# A minibinder against a Eubacteriales choloylglycine hydrolase family protein

A tyrosine on an accessible beta strand is the landmark of this site, offering its backbone to a binder strand and its ring to a binder helix. It belongs to the target, a choloylglycine hydrolase/NAAA C-terminal domain-containing protein from Eubacteriales. All structures and outcomes here are computed, and none has been measured experimentally.

Target sequence: MPQIEAGNASETYWGNIQLKPFGQGAGTRLLPGGYTSPERFVKTAYQKTHIPLPKNRIEAVMAVFHLMESVSIPKGVIITERNTYDYTQYAALMNTHTCEYFFRTYDNSQIATASLWDRYEYSVRPICLGKLNRPVVFEKVPNP

Starting minibinder, 74 residues: MSEELFYDDDDGRLIGLFPLDDGSFFVAEAADDDPDDPDDPLPRNGNGDDEVDDDDILAMARRMLEIVRALRAA

The two are predicted to dock like this:
């Protein structure tokens, strides 16, 4: 999918606030912003074809989570027919070569990792990795 | 490579592939689900609490490992 250049802008208002054309990247206003499956697919397909290929493990993990976050559903914006919320409860990834597992949850965006290889599934002692949701702890920037 | 980076399956999951420069992939999943749905709870499908398992991470990782295995078999 070709990269969308800064394109023609139209005047858009939210109430009395004018949403002026943005400089670089204004053409991305053509991408769908809704949370339906087709819209999220189009948005992620655009991003995938334009994100630079990561150079190392850390860049790869961060790039994938950035892409997934861009289409994540916040709690409250999708109401089910049961009058409850449908939202992105977690995002996870696994490397197909190493089977290294990374995840983050709705209530804790810190990326966590676990090493899962087939051999652990056959161990005599059960492996325990813990609960899905972990309390967030805000990191304080150190004072001099 | 597949055009379906993120595919929303019938279980309310976004599943996608992200290629790396060494030829491997990340399989990525986002679970978009209603945790209050008694028919579709995350890893512990509303079973009784006889031996409620606190190991949600293992359950999630095993599910993703099965996806990886299925992709390798195809």
């Amino acid at each position: 999918m070709p990269q969308i250049e800064a394109g023609n802008a139209s005047e858009t208002y939210w109430g009395n606030i004018q949403l002026k054309p943005f400089g670089q990247g204004a053409g991305t206003r053509l991408l769908p912003g809704g949370y339906t499956s087709p819209e999220r697919f189009v948005k992620t397909a655009y991003q995938k074809t334009h994100i630079p290929l990561p150079k190392n493990r850390i860049e790869a993990v961060m790039a994938v989570f950035h892409l997934m976050e861009s289409v994540s559903i916040p709690k409250g914006v999708i109401i089910t027919e049961r009058n409850t919320y449908d939202y992105t409860q977690y995002a996870a990834l696994m490397n197909t070569h190493t089977c290294e597992y990374f995840f983050r949850t709705y209530d804790n965006s810190q990326i966590a990792t676990a090493s899962l290889w087939d051999r652990y599934e056959y161990s005599v002692r059960p492996i325990c990795l813990g609960k899905l949701n972990r309390p967030v702890v805000f990191e304080k920037v150190p004072n001099p | 490579m597949s055009e379906e980076l993120f595919y929303d399956d019938d279980d309310g999951r976004l599943i996608g592939l992200f290629p790396l420069d060494d030829g491997s992939f990340f399989v990525a999943e986002a679970a978009d689900d209603d945790p209050d749905d008694p028919d579709d709870p995350l890893p512990r499908n509303g079973n009784g609490d006889d031996e409620v398992d606190d190991d949600d991470i293992l359950a999630m990782a095993r599910r993703m490992l099965e996806i990886v295995r299925a992709l390798r078999a195809a």

The binder's third strand pairs with the target from Y87 to T96. Its first two strands lie against the target helix carrying R40, T44 and K48, while its own helix covers target Y90, M94 and Y101. Each design is made from the current lead, initially the starting sequence.

## E29D/D54Q

Binder E29, in the third strand, pairs its backbone with target A92 and both hydrogen-bonds to and rests against Y90. Binder D54, in the helix, touches target K131. E29D/D54Q presumably makes the binder inferior to the current lead in predicted binding, and is dropped. No reliable bound arrangement emerges, so contacts cannot show which replacement is responsible.

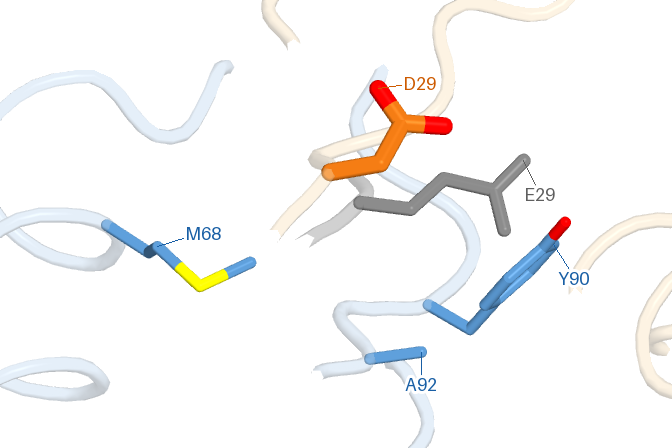
Binder E29D with target M68, Y90 and A92, showing the old side chain in gray, the new one in orange and target residues in blue. Throughout, dashed lines are the polar contacts of just the one model drawn; the text goes by what most predictions agree on, which may be fewer bonds.

## F26N/D34L

In the third strand, binder F26 sits among target A60, V61, L93, M94, N95 and F102. Binder loop residue D34 contacts target T80 and T84 and forms a salt bridge with R82. According to the structural model, F26N/D34L decreases binding, and the lead stands. The binder cannot be placed with confidence. Asparagine probably fills the largely nonpolar pocket poorly, though removing the loop charge may also matter.

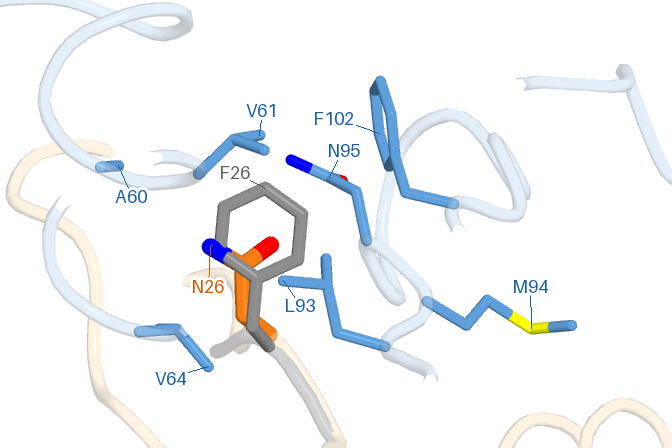
Binder F26N with target A60, V61, V64, L93, M94, N95 and F102.

## F26Y/A30L

This design adds a hydroxyl to the same pocket ring and enlarges binder A30, which touches only target A91 from the same strand face. Following F26Y/A30L, the complex is predicted to be more stable, and this becomes the current lead. Y26 keeps most of the pocket contacts, while L30 extends to target M68, V71 and T88. Fuller hydrophobic packing is a plausible cause, but neither replacement is tested alone.

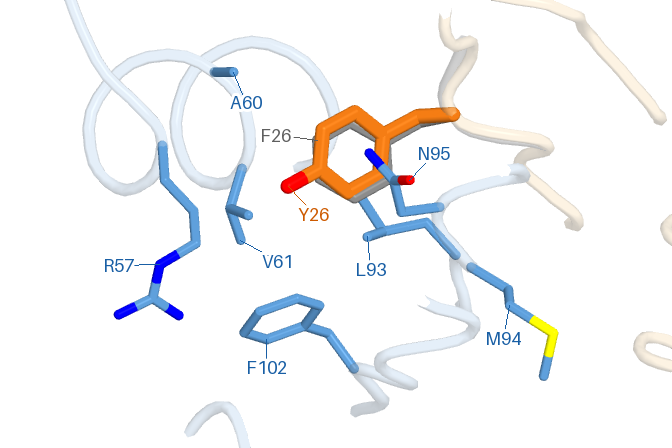
Binder F26Y with target R57, A60, V61, L93, M94, N95 and F102.

## L5A/L17P

Binder L5, in the first strand, lies against target F41, A45 and K48, and the backbone of binder L17, in the second, hydrogen-bonds to that lysine. Here is the call for L5A/L17P: predicted binding is down, so neither is kept. A5 only grazes K48, while P17 retains the bond. Lost hydrophobic cover, strain from proline in a strand, or both could be responsible.

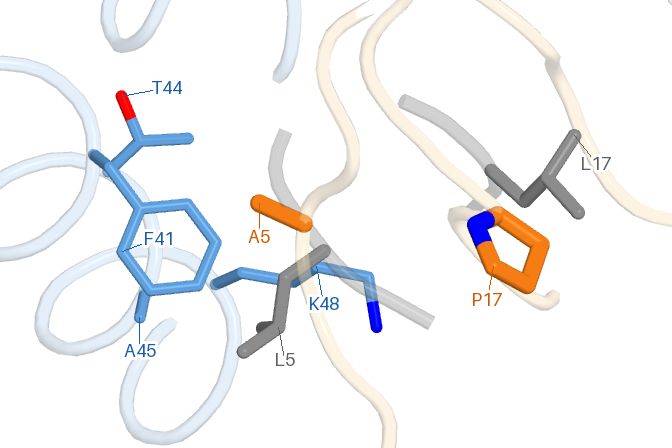
Binder L5A/L17P with target F41, T44, A45 and K48.

## D37E

Binder loop residue D37 leans on target R82 and forms a salt bridge with it. Once D37E is made, the modelled interaction stays about as in the current lead, which is retained. Glutamate keeps the salt bridge, suggesting that the loop can accommodate either length of acidic side chain.

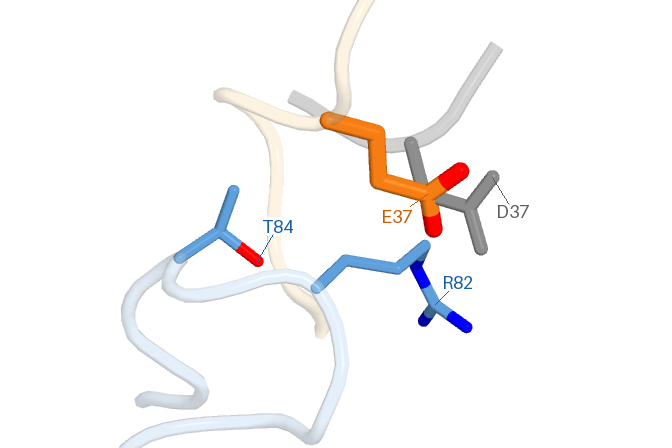
Binder D37E with target R82 and T84.

## D32P

Near the end of the third strand, binder D32 forms a salt bridge with target R40 and a hydrogen bond with T88. Introduce D32P and what you get is a steep decline in predicted binding, so it is discarded. No dependable placement is found. Proline lacks an amide hydrogen and restricts the backbone, which may disrupt the strand pairing on either side.

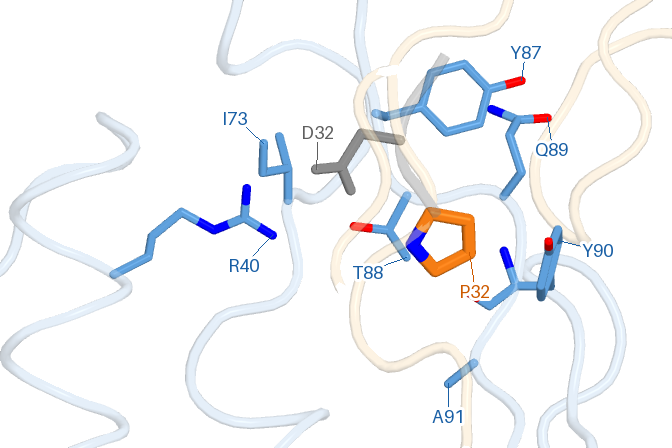
Binder D32P, laid onto the earlier design's pose, with target R40, I73 and Y87 through A91.

## D39E/A61P

Binder D39 is a loop residue with no lasting target contact, whereas binder A61 sits in the helix against target Y101 and L116. In predicted binding, D39E/A61P makes the binder far inferior to the current lead, which stays. E39 gains a salt bridge with target R82, but P61 has no steady partner. Proline probably distorts the helix, although its effect is not isolated.

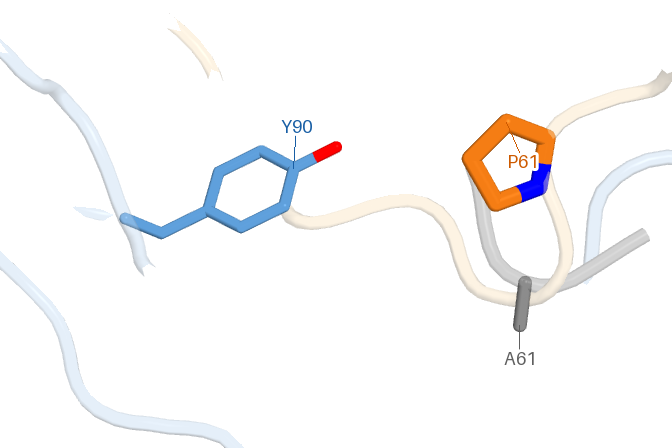
Binder A61P with target Y90, the old binder laid onto the new pose.

## D32T/A61K

These replacements alter binder D32, bonded to target R40 and T88, and binder A61, beside target Y101 and L116. According to the structural model, D32T/A61K greatly decreases binding, and the pair is dropped. T32 hydrogen-bonds to R40 and T88 without the charge pairing, and K61 meets target Y101 and L129. A long, charged lysine may fit badly where alanine lets the helix lie close, but threonine could contribute too.

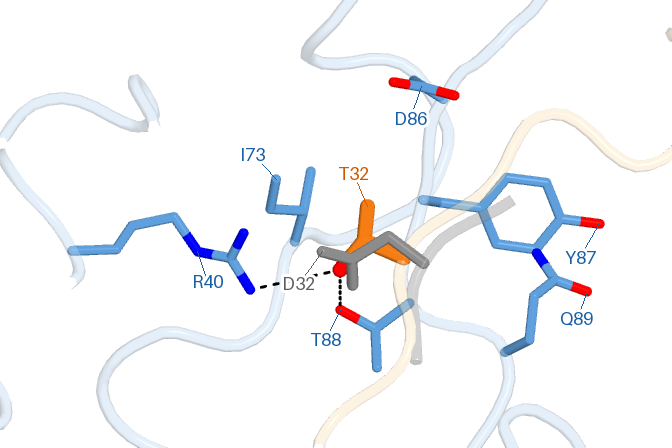
Binder D32T with target R40, I73 and D86 through Q89.

## G16V/F25S

Binder G16, in the second strand, makes no consistent contact, and binder F25, in the third, holds target T96 through its backbone. Following G16V/F25S, the computed complex is more stable, and both replacements join the lead. V16 reaches target T44, K48 and M68, while S25 keeps the backbone bonds. Valine favors strands and plausibly fills space left by glycine, though the credit cannot be divided between the two.

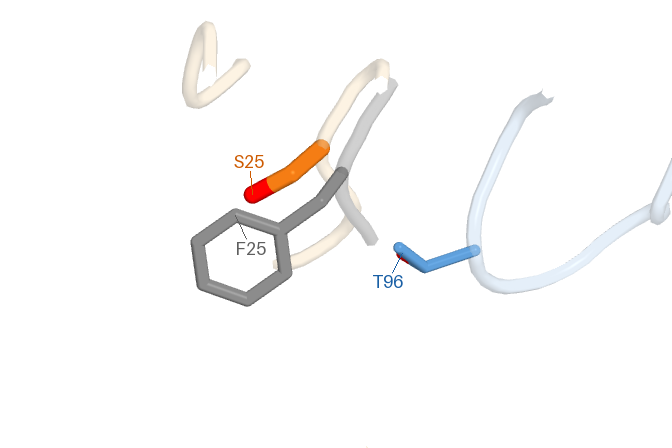
Binder F25S with target T96.

## V27L

Binder V27 pairs with target M94, backbone to backbone, along the third strand. The call for V27L is that predicted binding is essentially flat, and valine stays. Leucine makes the same pairing, so its extra carbon appears to offer the target little.

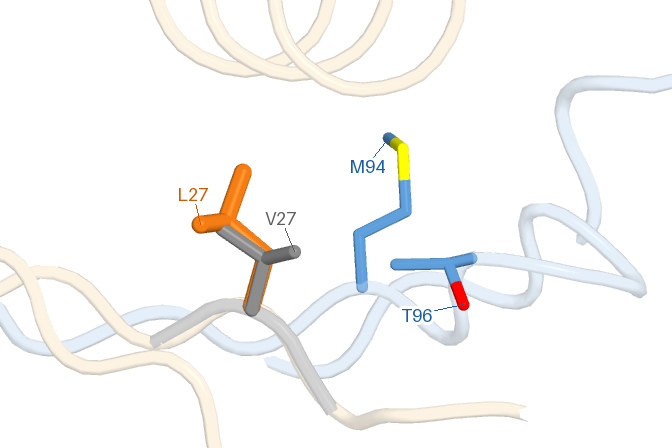
Binder V27L with target M94 and T96.

## L30F

In the current lead, binder L30 nestles among target M68, V71, S72, T88 and A91. Once L30F is made, the predicted interaction is undermined, so leucine remains. The ring keeps M68, V71 and T88 but loses S72 and A91, and binder V16 loses its packing with target T44 and M68. Phenylalanine seems too bulky or rigid to fit without disturbing its neighbors.

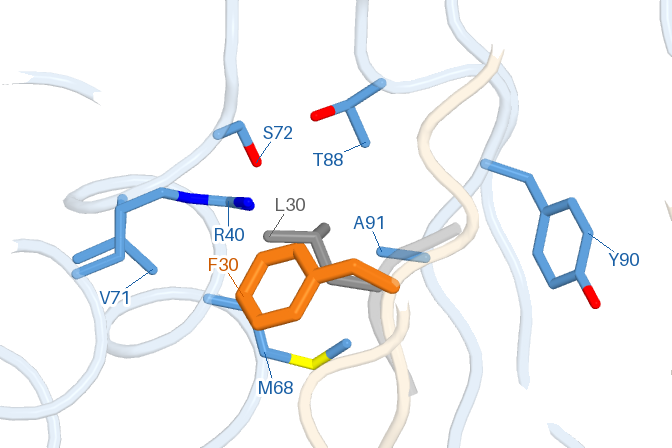
Binder L30F with target R40, M68, V71, S72, T88, Y90 and A91.

## D32S

Serine replaces binder D32, the partner of target R40 and T88. Introduce D32S and you get no real shift in expected binding, leaving the lead unchanged. S32 merely brushes those residues and their neighbors. The salt bridge therefore looks dispensable, which supports a backbone explanation for the result with proline.

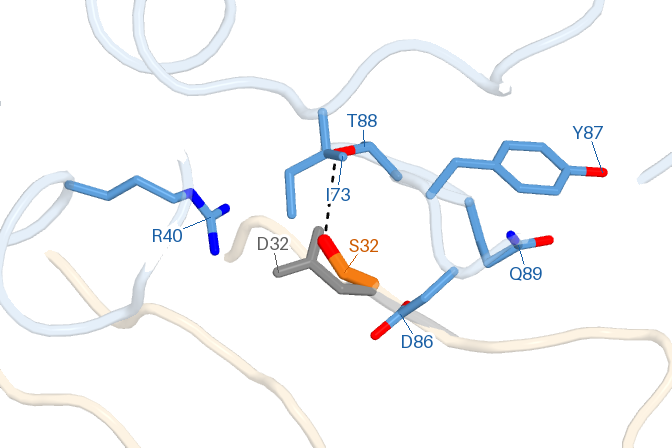
Binder D32S with target R40, I73 and D86 through Q89.

## D33N/D56Q

Binder D33 ends the third strand with backbone bonds to target D86, Y87 and Q89, and binder D56, in the helix, engages target G130, K131 and L132. D33N/D56Q presumably leaves the binder on par with the current lead in modelled binding, and is not adopted. Both amides preserve the hydrogen bonds. These all involve backbone atoms, which may explain why the charges seem unnecessary.

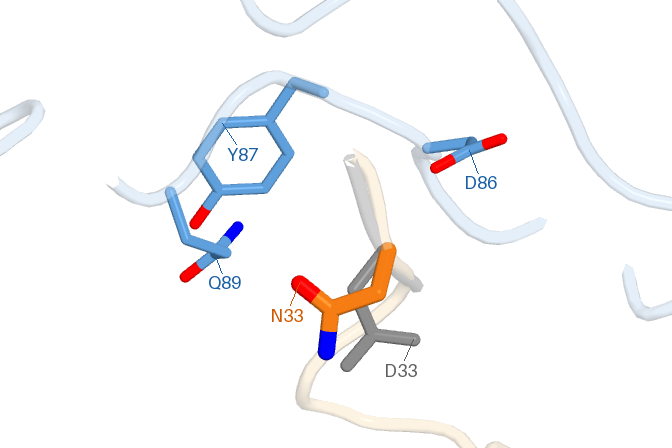
Binder D33N with target D86, Y87 and Q89.

## G23Y/M60V

Binder G23 skims target H97 at the start of the third strand, while binder M60 reaches from the helix to target Y90, Y101 and L132. The structural model has G23Y/M60V decreasing binding, so the lead holds. Y23 makes only glancing contact with target N95 and H97, and V60 loses Y101. Valine's shorter reach and weaker helix preference offer an explanation, without excluding a cost from the tyrosine.

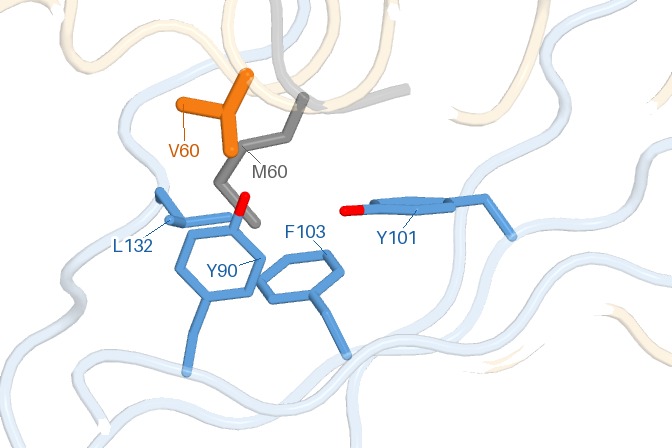
Binder M60V with target Y90, Y101, F103 and L132.

## E29S

Binder E29, paired with target A92 and hydrogen-bonded to Y90, becomes small and neutral. Following E29S, the modelled complex is more stable, and this design takes the lead. S29 keeps only the backbone pairing, so its own contacts do not explain the gain. Elsewhere, binder Y7 gains a bond to the backbone of target S37, and binder L14 and V52 meet target T44 and Q89, respectively. Serine may let the surrounding interface settle differently.

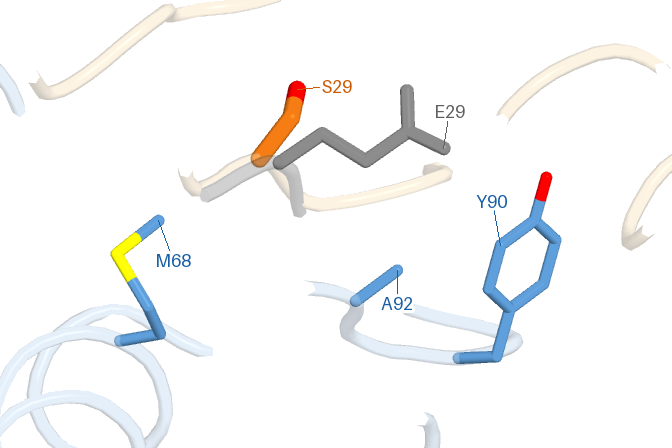
Binder E29S with target M68, Y90 and A92.

## A28V

Binder A28 points from the middle of the third strand toward target M68 and L93. For A28V, the call is that predicted binding is sharply down, and alanine stays. Valine adds contact with target V64, but binder L5 loses target T44 and A45, and binder Y7 loses its bond to target S37. The added bulk may wedge the sheet away from the target.

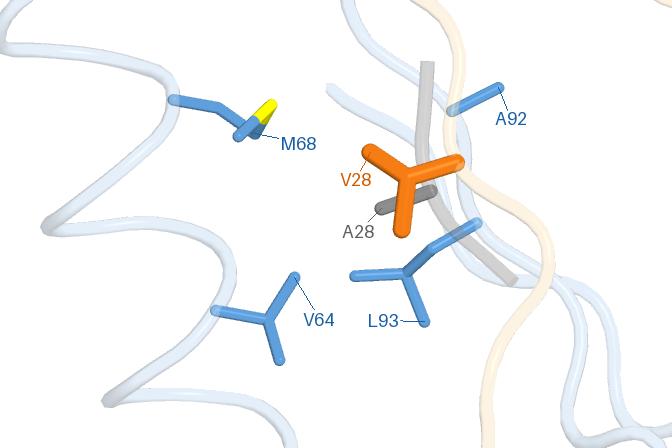
Binder A28V with target V64, M68, A92 and L93.

## F6L/A28M

Binder F6, in the first strand, only just reaches target F41, while binder A28 rests on target M68 and L93. Once F6L/A28M is made, the computed interaction is severely undermined, and neither replacement is kept. L6 has no stable contact, and M28 meets target V64, L67 and M68. Binder L5, Y7 and V16 all lose contacts. Crowding at position 28 would fit both this and A28V, though F6L may add to it.

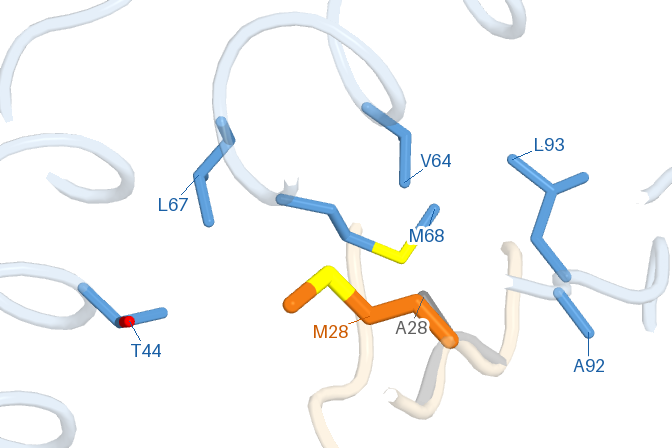
Binder A28M with target T44, V64, L67, M68, A92 and L93.

## D32P/V52L

Binder D32 bonds to target R40 and T88, and binder loop residue V52 lies against target Q89, Y90, T105 and N133. Introduce D32P/V52L and the result is a large decline in predicted binding, so the lead stands. L52 keeps most of valine's contacts, whereas P32 loses the aspartate's bonds and only grazes target Y87, Q89 and Y90. Proline is the likelier cause, given its similar effect alone.

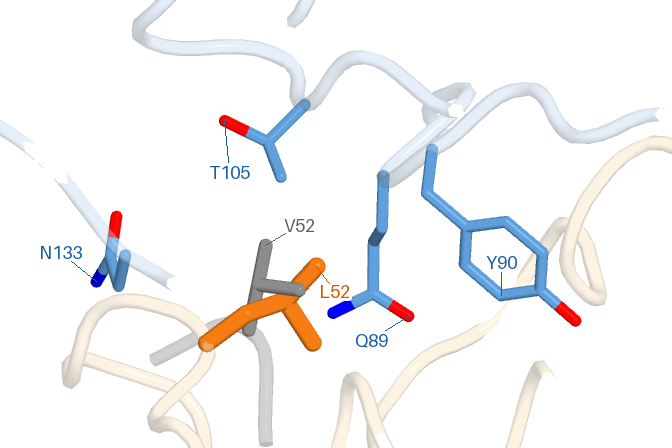
Binder V52L with target Q89, Y90, T105 and N133.

## G16V/F25S/F26Y/E29S/A30L

The best design overall is the lead established by E29S, which carries these five replacements. Its predicted binding is far better than that of the start, and its interface is modelled with confidence.

Final sequence: MSEELFYDDDDGRLIVLFPLDDGSSYVASLADDDPDDPDDPLPRNGNGDDEVDDDDILAMARRMLEIVRALRAA

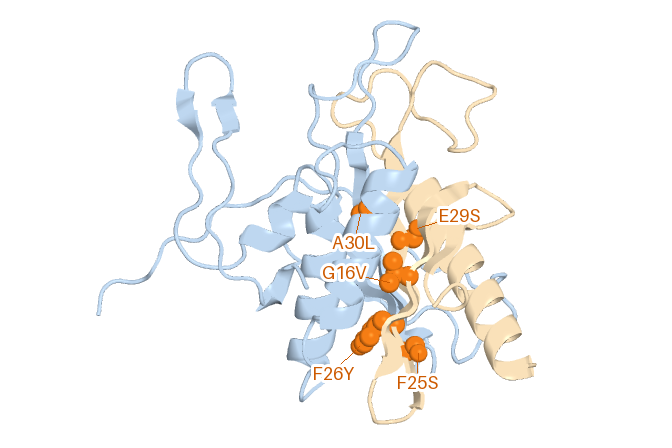
The whole final complex, with the target in pale blue, the binder in pale orange and side chains that differ from the start as orange spheres.

## What this target wants

The predictions favor an uninterrupted binder strand at positions 25 to 33, paired with target Y87 to T96, with carefully sized side chains along one face. That means an aromatic ring at 26 near target A60, V61 and L93, alanine at 28 against target M68, and leucine at 30 beside target V71. On the opposite face, serine is preferred to glutamate at 29.

The favored designs also have leucine at binder position 5 and valine at 16 against the target helices, with methionine at 60 and alanine at 61 near target Y101, although this evidence comes from paired replacements. The acidic charges at binder positions 32, 33 and 56 appear optional. The predictions argue most clearly against proline at 32, added bulk at 28 and phenylalanine at 30, and more tentatively against proline or lysine at 61.